# Side-chain changes in a minibinder against a Massilia STAS/SEC14 protein

The target was a STAS/SEC14 domain-containing protein from Massilia.

Target sequence: MSKFRPHGNYKLRLDGRILVSDLQGPWNLELVDAWMRAAYPMVKELAATGPHVHLTVVTGSLLCTPESLDRLTEVIVYTTAHMKCVGNPVVAAAEVEGRALFEPMYARIYDGSPPRGLFYDIETAKTWALELLAKEGF

Starting binder: NEKEKKAEERAQLVKKIFKKFKKLAKEADEEEVLLLFAFQLGVMAMVEFFELTDKQREKIKKAFEELTKVLEKKLEKLRKQQ

The predicted pose of the binder on its target:
Amino acid sequence: MSKFRPHGNYKLRLDGRILVSDLQGPWNLELVDAWMRAAYPMVKELAATGPHVHLTVVTGSLLCTPESLDRLTEVIVYTTAHMKCVGNPVVAAAEVEGRALFEPMYARIYDGSPPRGLFYDIETAKTWALELLAKEGF
Amino acid sequence: NEKEKKAEERAQLVKKIFKKFKKLAKEADEEEVLLLFAFQLGVMAMVEFFELTDKQREKIKKAFEELTKVLEKKLEKLRKQQ
Repeated sequence: MSKFRPHGNYKLRLDGRILVSDLQGPWNLELVDAWMRAAYPMVKELAATGPHVHLTVVTGSLLCTPESLDRLTEVIVYTTAHMKCVGNPVVAAAEVEGRALFEPMYARIYDGSPPRGLFYDIETAKTWALELLAKEGF
Repeated sequence: NEKEKKAEERAQLVKKIFKKFKKLAKEADEEEVLLLFAFQLGVMAMVEFFELTDKQREKIKKAFEELTKVLEKKLEKLRKQQ
């Protein structure tokens, strides 16, 4: 019984094999569902021709609801297993609300599976993404 | 030490965020109050990754309980106005 409107904003763009999401927080589950639904055709097309990285650039706030976190984890696991996602970096500048709150979680999961990380700037995150793609022959 | 300094900074950040939520609750409608409850829990999910002293953990628990009371009172008030 979802009675809530999406909270937050998203935009999608492709940079080669990197699917970039510009995400403005804070956000709720309804936004994640709309965002992932819009991303699906792009991910499907990428998966037909090779691996991809889903790079998220956050502005405003990193704050989100717990069900949003759960859904994002489910999507990341699914796309890694079935849609050739090879990494999921997040970019948030120092001034993004809640960044320091999220740092301990990212420190724990950085070496985990699927590969994920929290970065300060998009160029560092893109370099990391290109390294992951290169490991796959791309 | 730097580890303890970081933990204290994160505890203070949680308090700052909860103070912001209290402020937002003042003009919130019912859907917004319910959303603030959800964001509050999202913050606590991240706190589970912190390395905290018992004192810092109790400070966060107290701030959580204070915000919860504010949100509960606001929700009660809004439902009486229906």

All structures and binding outcomes here were computed, and none was measured experimentally.

## Methionine in place of Phe49, leucine in place of Phe50

Relative to the starting binder, predicted binding improved with Met49 and Leu50. Phe49 had rested against the target's Pro104, Met105 and Arg108, whereas methionine reached only Met105. Leu50, in a binder loop, kept target Pro104 but gave up Leu101, which binder Val14 now touched. These contacts did not readily explain the gain. The variant became the incumbent.

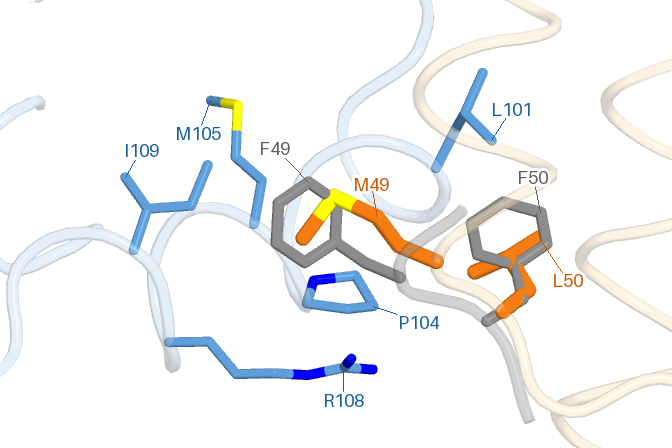
Methionine in place of Phe49 and leucine in place of Phe50 near target Leu101, Pro104 and Met105, with old side chains gray, new ones orange and target residues blue. Each close-up shows one of several predicted models, with close polar atoms joined by dashes; the text counts only contacts that most of the models share.

## Tryptophan in place of Phe21, methionine in place of Leu41

Trp21 with Met41 was predicted to leave the binder far less able to bind. Position 21 still met target Leu63, and position 41 still met target Pro66. The larger ring or the more flexible chain may have fitted poorly, but the contacts offered no explanation.

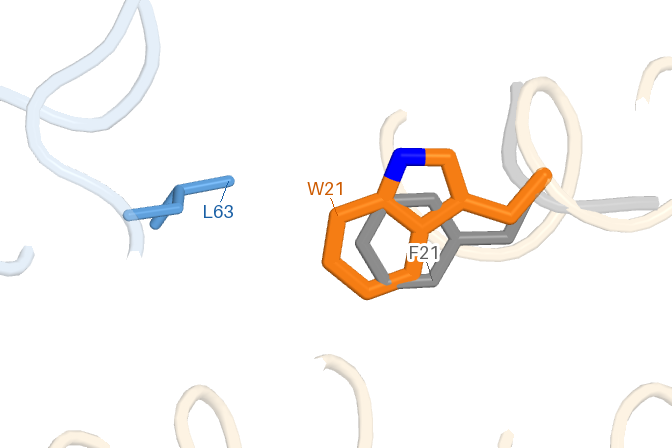
Tryptophan in place of Phe21, beside target Leu63.

## Valine in place of Ala45, phenylalanine in place of Met49

All told, the Val45/Phe49 variant was modelled to bind more strongly. On the binder's second helix, Ala45 had made no consistent contact, while valine reached target Pro66 and Leu69. The restored phenylalanine extended beyond target Met105 to Pro104, Arg108 and Ile109. Either change could have helped by burying more nonpolar surface, and both were carried forward in the new incumbent.

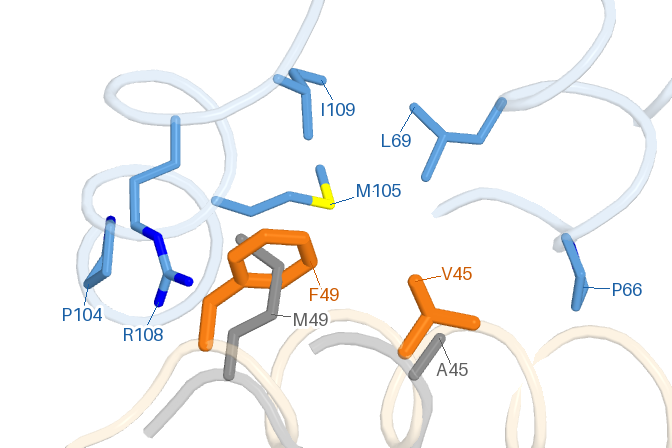
Valine in place of Ala45 and phenylalanine in place of Met49, with target Pro66, Leu69, Met105 and Ile109.

## Glutamate in place of Lys20, leucine in place of Val43

Next to the incumbent, the Glu20/Leu43 variant was expected to bind worse. Lys20, on the first helix, had formed a salt bridge with target Glu97, and glutamate put two negative charges together instead. Val43 had sat against target Leu63, while leucine only grazed it and Leu101. Repulsion and looser packing were both plausible causes.

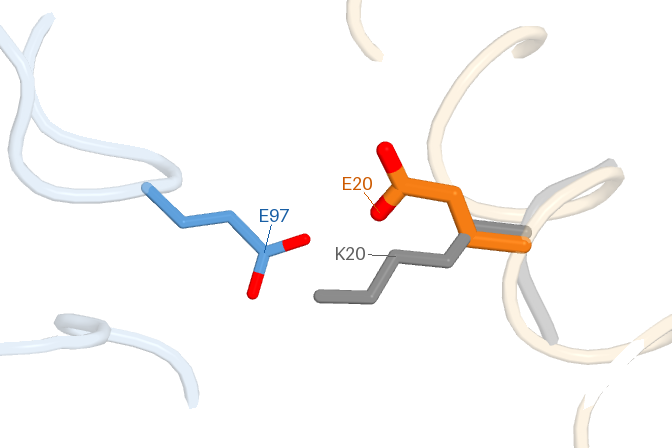
Glutamate in place of Lys20, near target Glu97.

## Glutamate in place of both Leu35 and Gly42

With Glu35 and Glu42, predicted binding deteriorated sharply, and no reliable complex emerged. Leu35 had lain against target His7 and Asn28, and Gly42 had skimmed target Cys64 and Pro66. A charged side chain may have found no room where glycine had been, though the pairing left that uncertain.

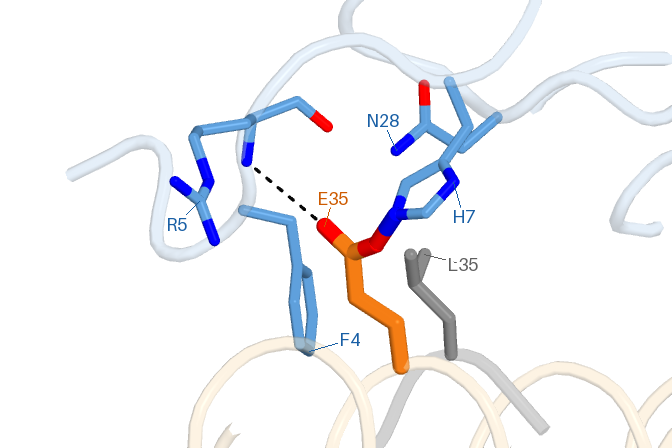
Glutamate in place of Leu35, with target Phe4, Arg5, His7 and Asn28.

## Lysine in place of Ile17, valine in place of Phe39

The Lys17/Val39 variant was computed to be far less able to bind, and its placement was uncertain. Ile17 had touched target Leu63, while Phe39 had nestled among target His7, Pro26, Trp27, Cys64 and Thr65. Lysine probably suited a hydrophobic partner badly, and valine was probably too small to replace the ring.

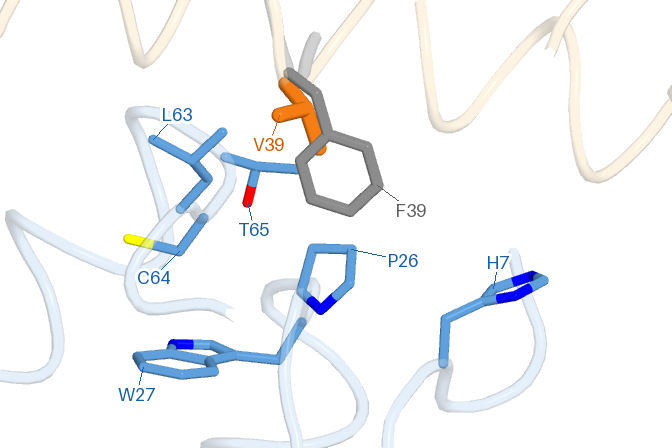
Valine in place of Phe39, among target His7, Pro26, Trp27 and Cys64.

## Arginine in place of Leu35, tyrosine in place of Phe39

Overall, the Arg35/Tyr39 variant was predicted to bind much as the incumbent did. Tyrosine kept the ring's contacts, added target Leu63, and hydrogen-bonded to target His7 and the Trp27 backbone. Arg35 retained His7 but lost target Asn28, and binder Glu31 lost its hydrogen bond to the target's Arg5 backbone. Gains and losses may have cancelled, and neither change was kept.

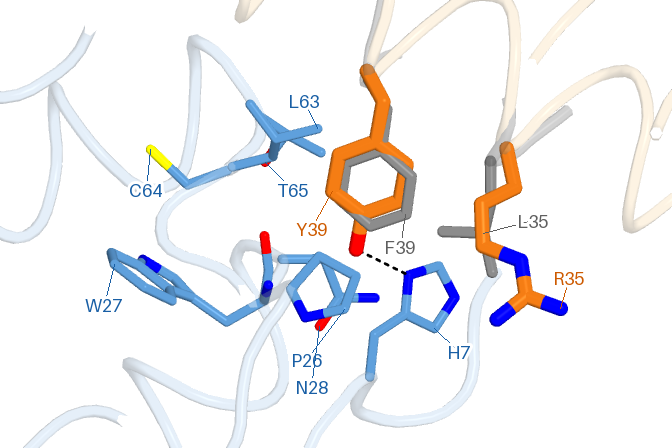
Arginine in place of Leu35 and tyrosine in place of Phe39, with target His7, Trp27 and Asn28.

## Valine in place of Leu13, tyrosine in place of Leu34

Beside the incumbent, the Val13/Tyr34 variant was modelled to bind about equally well. The smaller valine still reached target Leu101, and tyrosine took over leucine's contact with target Phe4. Binder Arg10 slipped off Leu101. Both positions seemed to tolerate some difference in size, but the incumbent stayed.

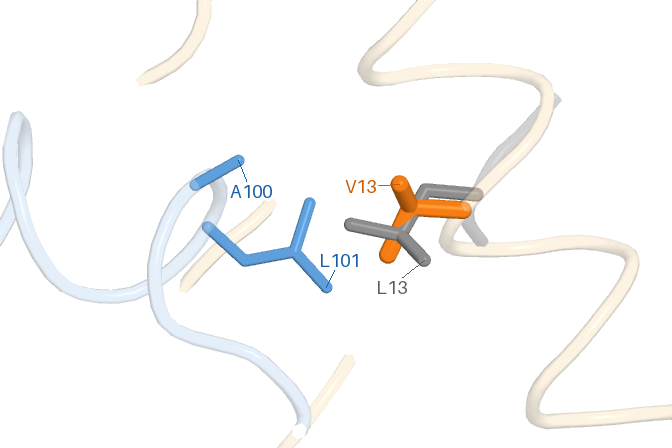
Valine in place of Leu13, beside target Ala100 and Leu101.

## Methionine in place of both Leu35 and Leu50

Predicted binding persisted essentially unchanged with Met35 and Met50. Met35 added target Phe4 to leucine's partners, His7 and Asn28. Position 50 traded target Pro104 for Leu101, while binder Arg10 shifted its packing from Leu101 to target Ala100. Flexible nonpolar chains appeared acceptable at both sites, though they were not adopted.

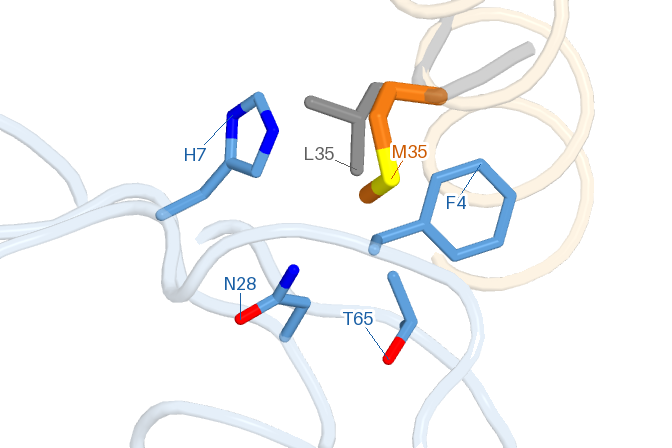
Methionine in place of Leu35, with target Phe4, His7 and Asn28.

## Aspartate in place of Glu31, leucine in place of Gly42

Asp31 with Leu42 was expected to leave the binder far less able to bind, and gave no trustworthy arrangement. Glu31 had touched target Phe4 and held Arg5 through a salt bridge and a backbone hydrogen bond, which a shorter acid might miss. Still, both charged and nonpolar replacements of Gly42 had now accompanied a collapse, suggesting a lack of space near target Cys64 and Pro66.

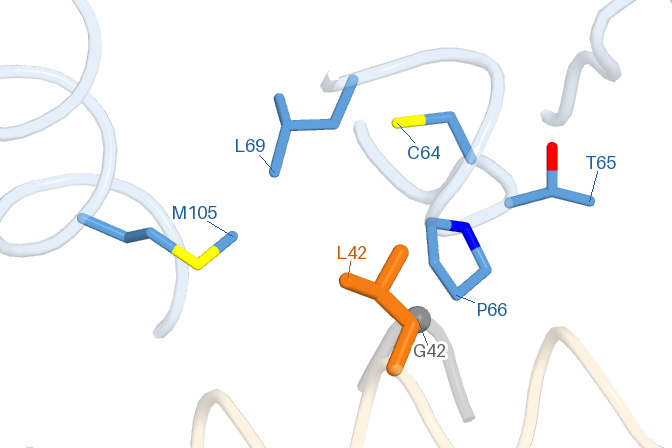
Leucine in place of Gly42, near target Cys64, Thr65 and Pro66.

## Leucine in place of Phe49, phenylalanine in place of Leu50

Taken together, Leu49 and Phe50 gave much weaker predicted binding. Leu49 kept target Met105 and Arg108 but lost Pro104 and Ile109. Phe50 touched target Leu101 as well as Pro104, yet binder Arg10 and Val14 lost Leu101, and binder Met46 lost target Leu63. Moving the ring along the chain may have uncovered one patch and crowded another.

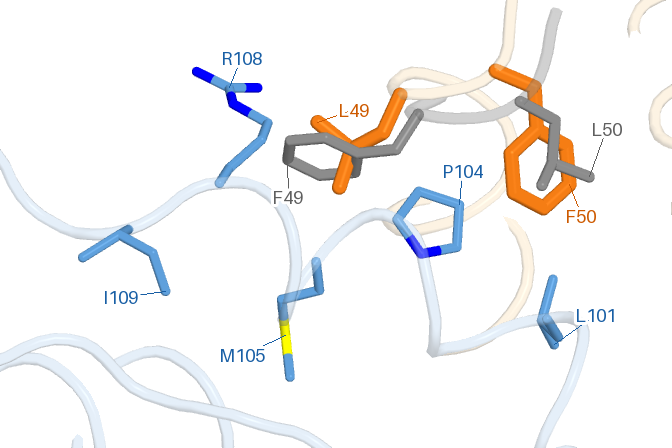
Leucine in place of Phe49 and phenylalanine in place of Leu50, with target Leu101, Pro104, Met105 and Arg108.

## Tyrosine in place of Glu32, isoleucine in place of Leu41

Compared with the incumbent, the Tyr32/Ile41 variant was computed to bind about as well. Glu32 had only brushed target Arg5, whereas tyrosine leaned on target His7. Isoleucine preserved leucine's nonpolar contact with target Pro66, although binder Val45 lost its own. With no net benefit, the incumbent remained.

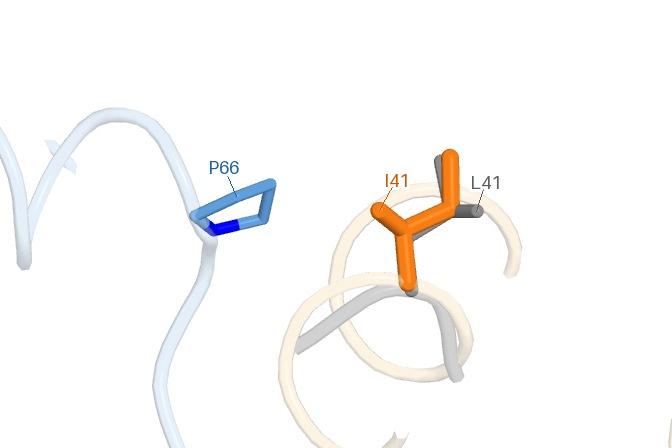
Isoleucine in place of Leu41, beside target Pro66.

## Arginine in place of Glu31, serine in place of Phe39

Modelled binding deteriorated greatly with Arg31 and Ser39, and the binder could not be placed reliably. Arginine put a positive charge where glutamate had paired with target Arg5. Serine removed the ring that had lain against target Pro26, Trp27 and their neighbours. Either could have been responsible.

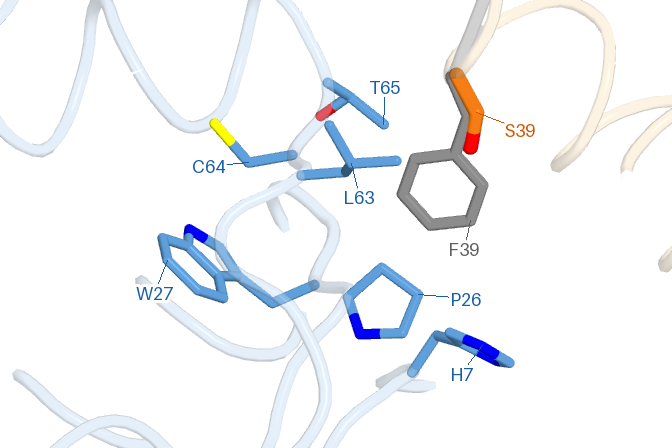
Serine in place of Phe39, superimposed on the incumbent's pose, with target His7, Pro26 and Trp27.

## Aspartate in place of Glu31, tyrosine in place of Leu34

The Asp31/Tyr34 variant was predicted to be about as able to bind as the incumbent, which stayed. Tyrosine again maintained contact with target Phe4. Aspartate lost the interactions with target Arg5 and scarcely reached Phe4. That salt bridge therefore looked dispensable, pointing to Leu42 as the likelier problem in the earlier Asp31 variant.

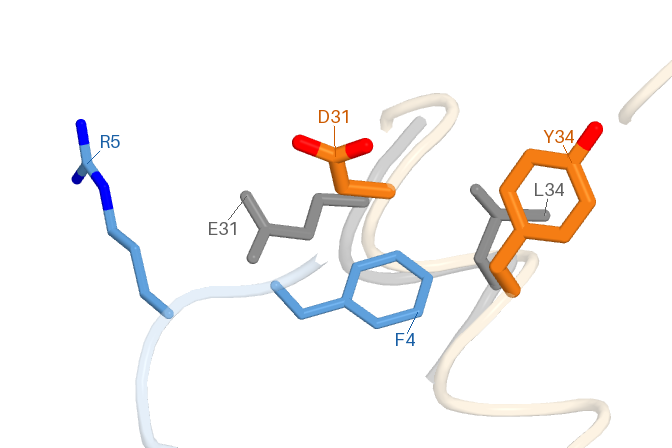
Aspartate in place of Glu31 and tyrosine in place of Leu34, with target Phe4 and Arg5.

## Methionine in place of Ile17, aspartate in place of Glu31

On balance, the Met17/Asp31 variant was expected to bind more weakly. Methionine extended beyond target Leu63 to Glu97 and Leu101, while aspartate kept only the salt bridge to target Arg5. Since Asp31 had been tolerated alongside Tyr34, suspicion fell on Met17. Despite its wider reach, it may have fitted less well than compact isoleucine.

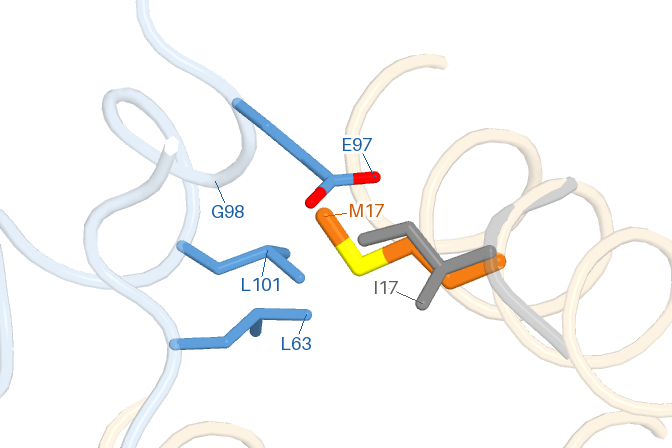
Methionine in place of Ile17, with target Leu63, Glu97 and Leu101.

## Methionine in place of Leu34, tyrosine in place of Leu50

Against the incumbent, the Met34/Tyr50 variant was modelled to bind far worse. Met34 still met target Phe4. Tyr50 kept target Pro104 and added packing and a backbone hydrogen bond with Leu101. However, binder Arg10, Met46 and Phe49 lost target Leu101, Leu63 and Ile109, respectively. As with Phe50, an aromatic ring here seemed to disturb its neighbours.

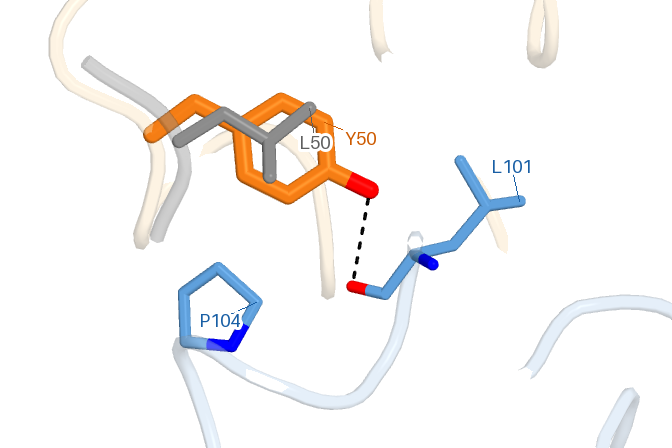
Tyrosine in place of Leu50, beside target Leu101 and Pro104.

## Phenylalanine in place of Arg10, isoleucine in place of Leu50

With Phe10 and Ile50, predicted binding fell steeply and no dependable complex was found. Arg10 had made a salt bridge with target Glu103 and a hydrogen bond to the Ala100 backbone, neither of which a phenyl ring could supply. That seemed the likelier cause, though isoleucine might also have upset the contact Leu50 had made with target Pro104.

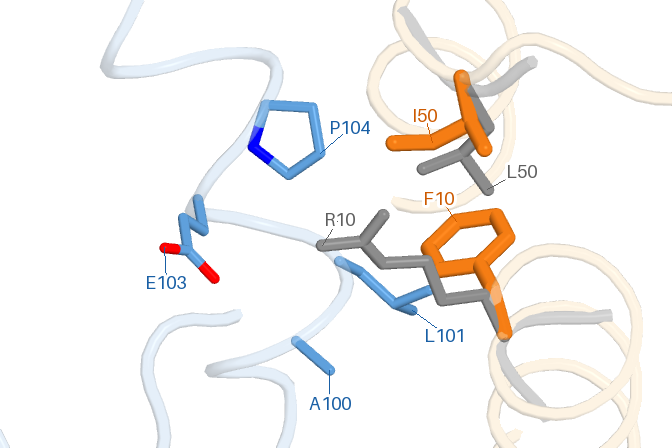
Phenylalanine in place of Arg10 and isoleucine in place of Leu50, superimposed on the incumbent's pose, with target Ala100, Glu103 and Pro104.

## Tryptophan in place of Glu31, serine in place of Met46

Trp31 with Ser46 was computed to leave the binder much less able to bind. Tryptophan lay against target Phe4, Arg5 and His7 without glutamate's polar bonds. Met46 had spanned target Leu63, Leu101, Phe102 and Met105, while serine reached only Leu101 and Phe102. Binder Arg10 also lost Leu101. A small polar residue probably left this hydrophobic patch underfilled, although its effect was not isolated.

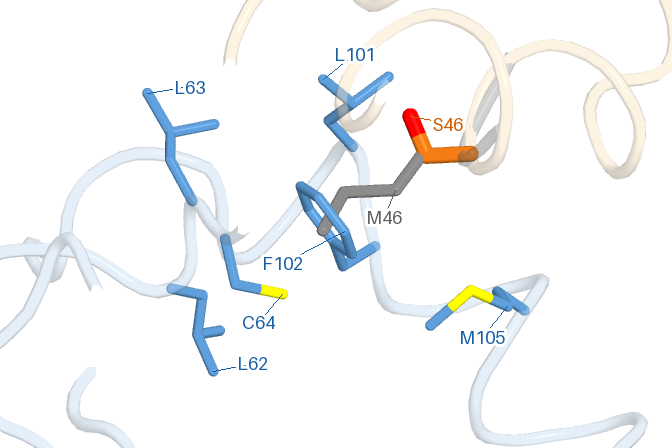
Serine in place of Met46, among target Leu63, Leu101, Phe102 and Met105.

## Glutamate in place of Leu35, leucine in place of Phe49

All told, the Glu35/Leu49 variant was predicted to bind more weakly. Glutamate replaced packing against target His7 and Asn28 with hydrogen bonds, and Leu49 retained only target Met105. Among other shifts, binder Lys6 gained a salt bridge to target Glu103 and binder Met46 lost target Leu63. The polar gains apparently did not repay the lost packing. Because this variant still docked, Glu42 looked the likelier cause of the earlier Glu35/Glu42 collapse.

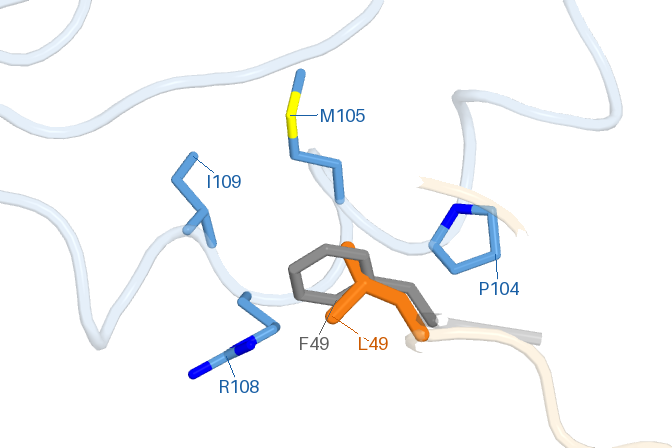
Leucine in place of Phe49, with target Pro104, Met105, Arg108 and Ile109.

## The resulting design

The best design was the Val45/Phe49 variant, predicted to bind far better than the start, with a confidently modelled interface. Its net changes were valine in place of Ala45 and leucine in place of Phe50.

Final binder: NEKEKKAEERAQLVKKIFKKFKKLAKEADEEEVLLLFAFQLGVMVMVEFLELTDKQREKIKKAFEELTKVLEKKLEKLRKQQ

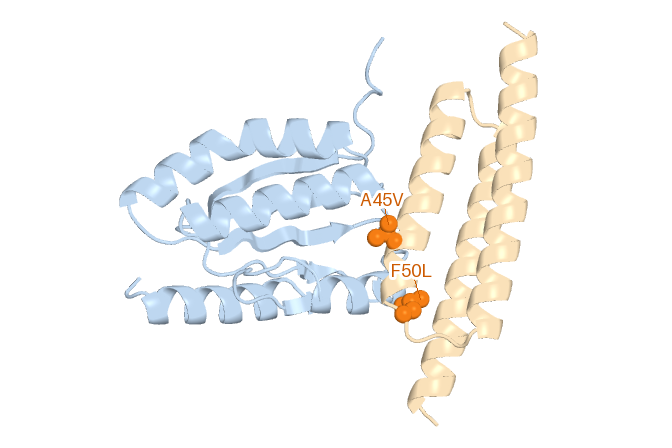
The final complex, with the target pale blue, the binder pale orange, and the changed side chains, Val45 and Leu50, as orange spheres.

## What the predictions favored

The predictions favored a hydrophobic core on the binder's second helix. It had phenylalanine or tyrosine at 39 against target Pro26 and Trp27, valine at 45 against Pro66 and Leu69, methionine at 46 between Leu63 and Met105, and phenylalanine at 49 reaching Ile109. The first helix supported it with Ile17 and Phe21 against target Leu63, and with positive Arg10 and Lys20 facing target Glu103 and Glu97. Binder positions 13, 31, 32, 34 and 35 accepted some variation.

Because changes came in pairs, these individual preferences remained inferences. Within that limit, the predictions favored keeping glycine at binder position 42 and a nonaromatic leucine or methionine at 50. They disfavored small residues at 39 and 46, a ring at 50, and loss of the positive charges at 10 and 20.